The target is cell division protein ZapC from Ferrimonas.

Target sequence: MYITPEPCWAWMYHHDEDKLALELGEDWLFLSPFSARHLIPDSLHGAAFSAQHADYYNDVLDRLRKQLPNSAPEVVQIALNLTAAHFFSLPMMPKSWFFQTSAHIAYACNGKLVELDTGSERARFAVVDGGEQSSLLMLLEQSLALGNKKTMKQFELIKVMNDRLSPCQSLKHRRIVAA

Starting minibinder sequence: LKEFLDENFPETFKVAKRLTKFLREYREAKARGENGFDMRDVRRAQAILKILKKHLKEYGFVNTQ

Here is the predicted structure of the unmutated complex.
């Protein structure tokens, strides 16, 4: 089973952890990985869990549970982190140069799984926001080396142009090598 | 929420409840100046409870009590 939004759900900033959290009621919080440095100022003031937040959460949860073999707690964590990122992350510039272009440009929709290819490895991401030219993505793997000793950790965000996205589980796609 | 946690972490949630009760009884007895607890059991309960809380936190769930 999965948890669904309730009237008691409310965003709050957990100062001791220095992260955005969601009050779930019954003396429980959900703790996101996002610190105020990466979030809009509204995250520090607390916010209701609005109908728009619930619509987004339910949409991505439904899409994720159909695509992921993960346990219900893992899928909920991903869905809540996507929701936090969607509504509270600061605008980001694309950083597409870490990734190779894809022969099969996919349309990104919120909560869809996509893969990016560094040239050395492929990694799964969930779409936070799909734009016409670029998409905000959240890493699902435990880590991803980007090169130049840069590493992404699980749930970290990156924005890339849509020509870097490929479908998940496309086992036999030929890699397009940038000249 | 309690039903979700109990369904998905049944051993964790059940054991955490039992250990929390055990540690509460220890603290109450200690406050009364009573001795009747094996400190090996107390330390083991504290260590196990810390592990169980860390496990839940890996999924983002934190109890506020």
């Amino acid at each position: 089973m999965y948890i669904t939004p309730e009237p008691c759900w409310a965003w709050m900033y957990h100062h001791d952890e220095d992260k955005l959290a969601l009050e779930l009621g019954e003396d429980w919080l959900f703790l996101s990985p996002f610190s105020a440095r990466h979030l809009i100022p509204d995250s520090l003031h607390g916010a209701a869990f609005s109908a728009q937040h619930a619509d987004y959460y339910n949409d991505v949860l439904d899409r994720l549970r159909k695509q992921l073999p993960n346990s219900a707690p893992e899928v909920v964590q991903i869905a809540l982190n996507l929701t936090a990122a969607h509504f509270f992350s600061l605008p980001m510039m694309p950083k597409s140069w870490f990734f190779q272009t894809s022969a099969h440009i996919a349309y990104a929709c919120n909560g869809k799984l996509v893969e990016l290819d560094t040239g050395s490895e492929r990694a799964r991401f969930a779409v936070v926001d799909g734009g016409e030219q670029s998409s905000l993505l959240m890493l699902l793997e435990q880590s991803l080396a980007l090169g130049n000793k840069k590493t992404m950790k699980q749930f970290e965000l990156i924005k890339v142009m849509n020509d870097r996205l490929s479908p998940c589980q496309s086992l036999k796609h030929r890699r397009i090598v940038a000249a | 929420l309690k039903e979700f946690l109990d369904e998905n972490f049944p051993e964790t949630f059940k054991v955490a409840k039992r250990l929390t009760k055990f540690l509460r009884e220890y603290r109450e007895a200690k406050a009364r100046g009573e001795n009747g607890f094996d400190m090996r059991d107390v330390r083991r309960a504290q260590a196990i409870l810390k592990i169980l809380k860390k496990h839940l936190k890996e999924y983002g769930f934190v109890n506020t009590q």

All structures and binding effects here are model predictions rather than measurements, and experiments might show otherwise.

## Mutant 1: N63F

The binder with N63F was predicted to be a far stronger hit than the starting sequence. On the binder's strand, N63 had hydrogen-bonded to the backbone of target D27 and rested against target W28. Phenylalanine gave up that bond and lay against both residues, suggesting that nonpolar contact was worth more here. The pose shifted: binder D6 reached target S71 and P73, and binder F9 reached target I3, while binder L1 and E3 lost contacts. This mutant became the parent sequence.

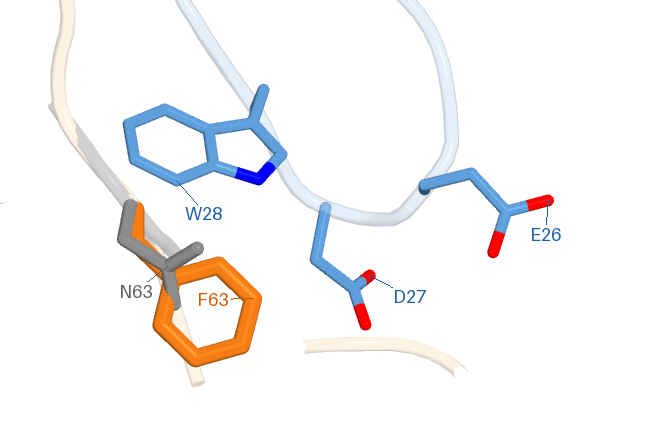
N63F beside target E26, D27 and W28, with the old side chain gray, the new one orange and target residues blue. Only one of the repeated predictions is pictured each time, with dashes for its possible hydrogen bonds; the text counts only contacts that most of the models share.

## Mutant 2: P10K/Y59L

Predicted outcome of P10K/Y59L: a less stable complex than with the parent sequence. In binder helix 2, K10 gained a backbone hydrogen bond with target M1 but lost proline's contact with target Y2. In helix 3, L59 kept target P73 but, unlike tyrosine, missed target E74. Either loss could have mattered, and neither mutation was kept.

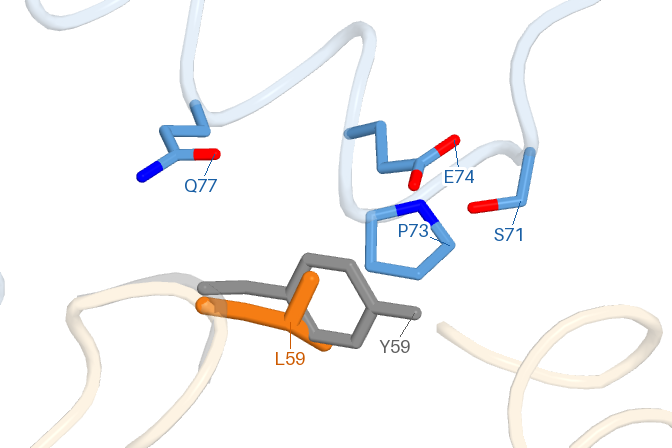
Y59L with target S71, P73, E74 and Q77.

## Mutant 3: A16W/Y59H

With A16W/Y59H, modelled binding went down. A16 in binder helix 2 had sat against target W28, which the tryptophan only grazed, perhaps being too bulky to fit. Binder H59 kept target P73 but lost E74. The pose shifted, undoing the contacts binder D6 and F9 had gained in mutant 1. The two effects could not be separated, and the pair was dropped.

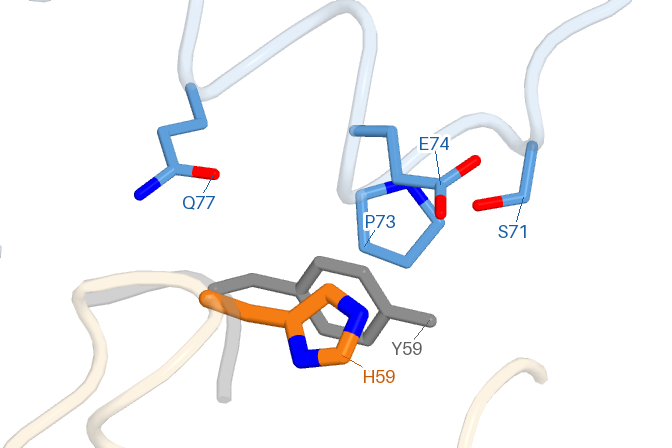
Y59H with target S71, P73, E74 and Q77.

## Mutant 4: E58Y

The binder with E58Y was a far weaker predicted hit than the parent sequence. E58 in binder helix 3 had only brushed target Q77. Y58 made a backbone hydrogen bond to it, and also touched and hydrogen-bonded to target A178 and A179. However, the pose shifted and the same binder D6 and F9 contacts disappeared, which may have outweighed the gains at the target's C-terminus. E58 stayed.

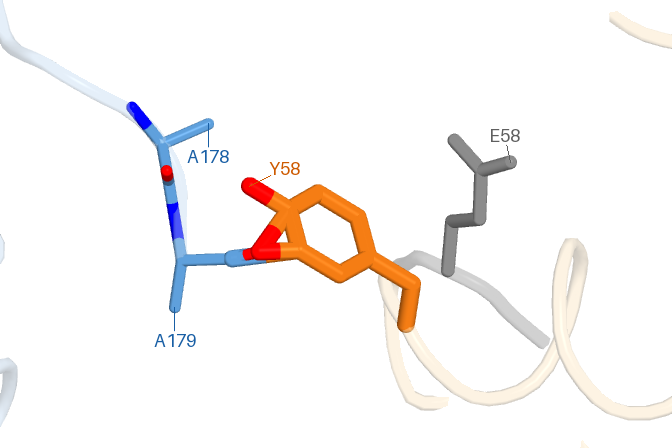
E58Y near target A178 and A179.

## Mutant 5: A16G

Computed outcome of A16G: a greatly destabilized complex. Without its methyl group, binder position 16 lost target W28, and the pose shifted, again at the expense of binder D6 and F9. Alanine probably filled a small space against the ring, and glycine's flexibility may also have loosened the helix. The mutation was discarded.

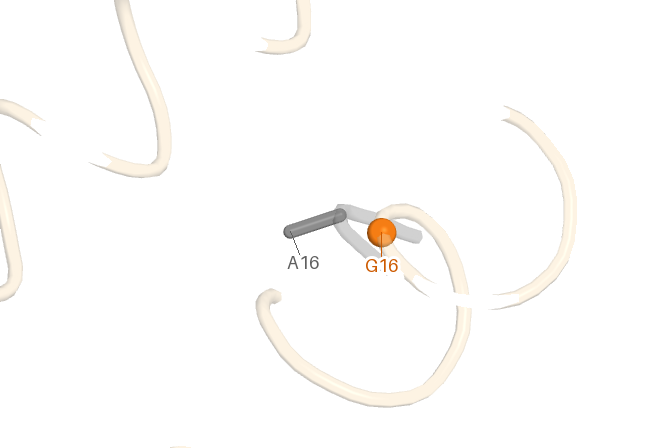
A16G, with the old binder laid onto the new pose and no target residue close enough to draw.

## Mutant 6: F61H

With F61H, predicted binding fell sharply. F61 on the binder's strand had nestled among target I3, L24, F30 and L80. Histidine made no lasting contact, and the binder adopted a different pose. The smaller, more polar ring was likely a poor match for this hydrophobic cluster, and F61 was retained.

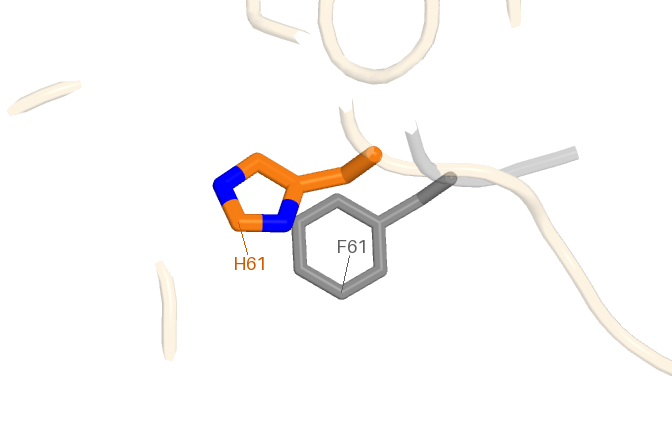
F61H, with the old binder overlaid on the new pose and no target residue near enough to show.

## Mutant 7: K53Y

The binder with K53Y was predicted to be a hit comparable to the parent sequence. Lysine and tyrosine both leaned on target W28 from binder helix 3. Binder A16, T20 and R24 gained polar interactions, while binder K17 lost target W28 and binder F63 lost target D27. These changes may have cancelled out, and the parent sequence stood.

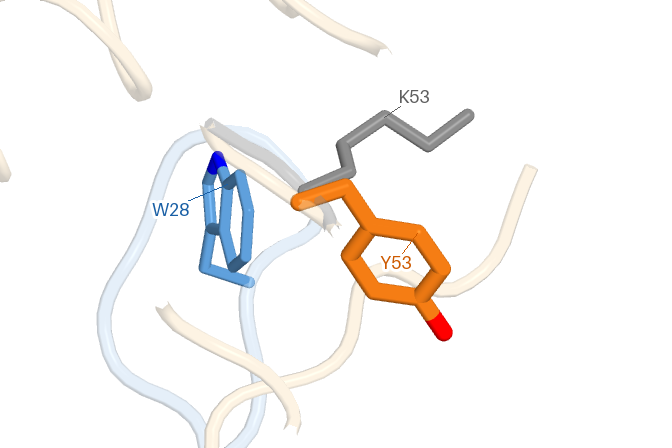
K53Y beside target W28.

## Mutant 8: E58F

Modelled outcome of E58F: a much less stable complex. Binder F58 made a backbone hydrogen bond to target Q77 and touched target A179, but the pose shifted, with the same losses as for E58Y. Both aromatics fared alike, pointing to the bulky ring or the lost charge rather than tyrosine's hydroxyl. The mutation was dropped.

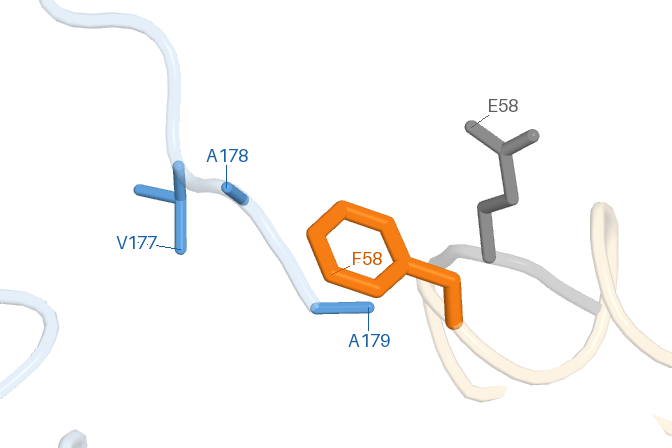
E58F near target V177, A178 and A179.

## Mutant 9: T20W

With T20W, computed binding dropped steeply. T20 in binder helix 2 had both touched and hydrogen-bonded to target W28. Tryptophan engaged target D27 instead, and binder K53 also lost target W28. New salt bridges from binder K17 and R24 to target E26 and D27, respectively, apparently could not replace the hold on that ring. T20 stayed.

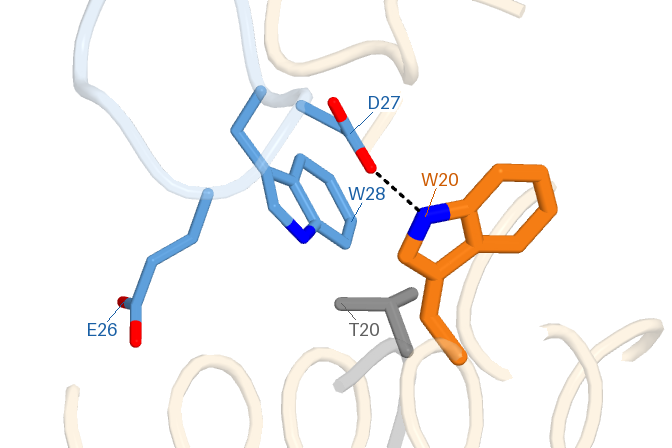
T20W with target E26, D27 and W28.

## Mutant 10: K14R/F63N

The binder with K14R/F63N was a weaker predicted hit than the parent sequence. Position 14 in binder helix 2 had no stable contact with either side chain. Binder N63 recovered its hydrogen bond to the backbone of target D27, but the pose shifted and the binder D6 and F9 gains were reversed. Given mutant 1, the reversion was the likelier cause. Neither mutation was kept.

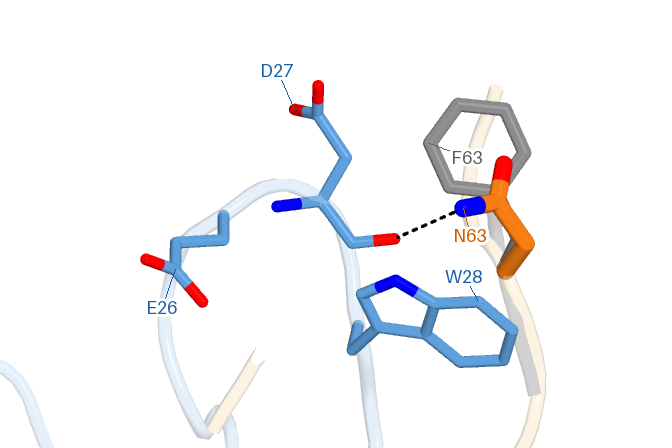
F63N with target E26, D27 and W28.

## Mutant 11: V62F

Predicted outcome of V62F: a destabilized complex. This binder strand position kept its backbone pairing and contact with target L29, and the ring added target H14, E17 and L31. Elsewhere, binder T64 gained contact with target D27 and binder K17 lost target W28. The contacts did not clearly explain the decline, and V62 was retained.

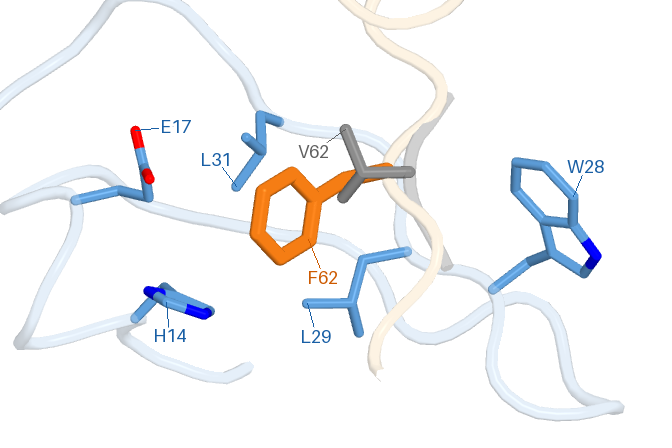
V62F with target H14, E17, W28, L29 and L31.

## Mutant 12: P10M

With P10M, predicted binding went up. Methionine kept target M1 and, in this model, lost target Y2. Binder F13 gained target I3 and binder T20 hydrogen-bonded to the backbone of target E26, though binder K17 left target W28. Replacing the rigid proline may have let helix 2 settle better. Losing target Y2 was therefore unlikely to explain mutant 2 by itself. P10M joined N63F in the parent sequence.

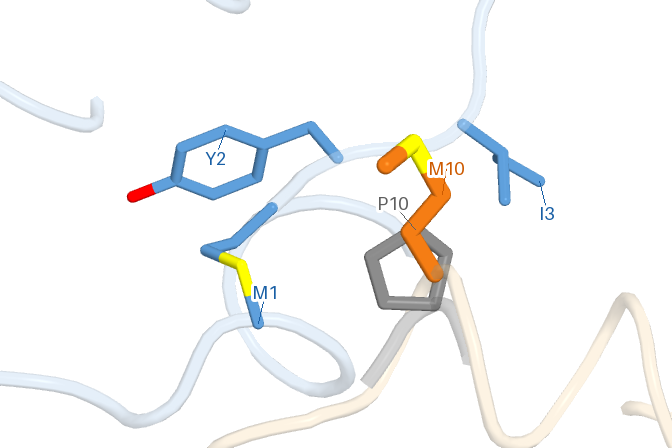
P10M beside target M1, Y2 and I3.

## Mutant 13: L56I

The binder with L56I was modelled as a far weaker hit than the parent sequence. Both isomers contacted target W28 from binder helix 3, but binder F9 lost target A72 and binder T20 lost its bond to target E26. Isoleucine branches closer to the backbone and may have disturbed the fit, though these modest changes hardly explained so large a drop. L56 stayed.

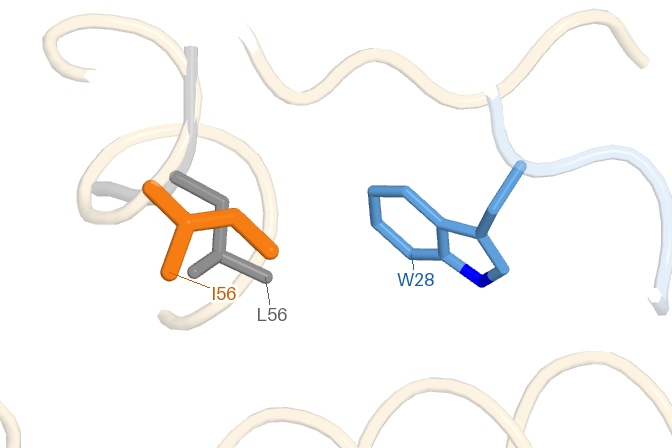
L56I beside target W28.

## Mutant 14: L49F

Computed outcome of L49F: a less stable complex. L49 in binder helix 3 had only skimmed target W28, and phenylalanine met it more fully. Binder T20, however, stopped packing against that ring and traded its hydrogen bond to target E26 for simple contact. The larger side chain may have crowded the site, and it was not carried forward.

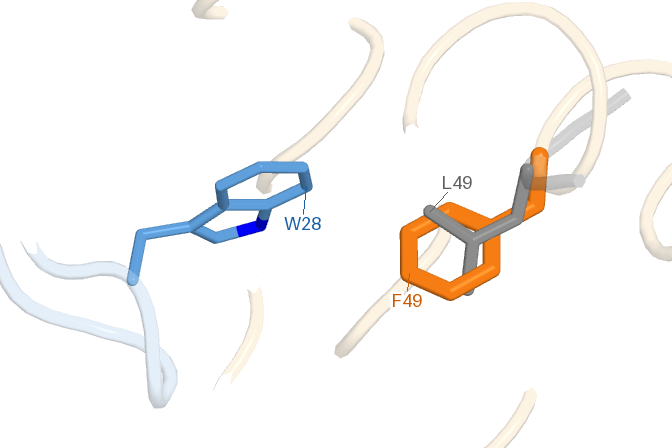
L49F beside target W28.

## Mutant 15: T20S/K53A

With T20S/K53A, modelled binding rose. Binder S20 lost threonine's packing against target W28 but kept the hydrogen bonds to it and to the backbone of target E26. Binder A53 scarcely reached the ring that lysine had leaned on, and binder R27 gained a salt bridge with target D27. Smaller side chains may have eased crowding, but neither mutation was tested alone. Both were kept.

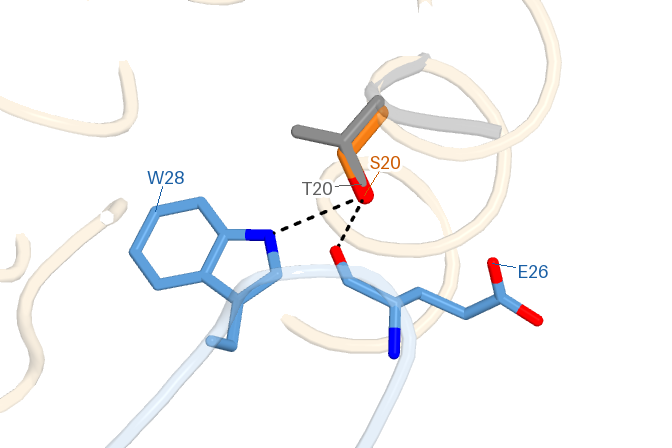
T20S with target E26 and W28.

## Overall best design

The best design carried P10M/T20S/K53A/N63F. It was predicted to bind far better than the starting sequence, with a confidently modelled interface.

Final sequence: LKEFLDENFMETFKVAKRLSKFLREYREAKARGENGFDMRDVRRAQAILKILAKHLKEYGFVFTQ

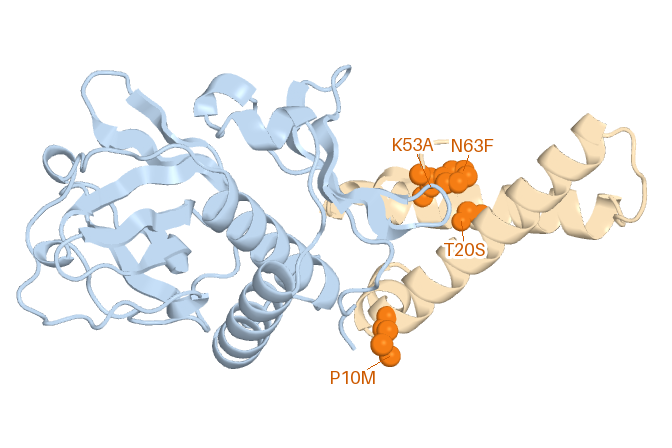
The final complex, with the target pale blue, the binder pale orange and side chains that differ from the start as orange spheres.

## What the predictions favored

The predictions favored a binder that surrounded target W28 without crowding it: phenylalanine at binder position 63, alanine at 16, leucines at 49 and 56, and a small hydroxyl side chain at 20. Position 53 was more tolerant.

Binder F61 supplied a hydrophobic ring for target I3, L24, F30 and L80, while the backbones of binder G60, V62 and T64 paired with target L31, L29 and D27, respectively. Methionine was preferred to proline at binder position 10, beside target M1. Binder Y59 covered target P73 and E74, although its replacements were only tested in double mutants. Binder F9 and F13 added nonpolar contact, and binder K17, R24 and R27 formed salt bridges with target E6, E26 and D27, but these positions were never varied.

The predictions disfavored glycine at binder position 16, tryptophan at 20, isoleucine at 56, histidine at 61, and aromatics at 49, 58 or 62, even where these added contacts. Mutants that shifted binder D6 off target S71 and P73, and binder F9 off target I3, were consistently predicted to bind less well.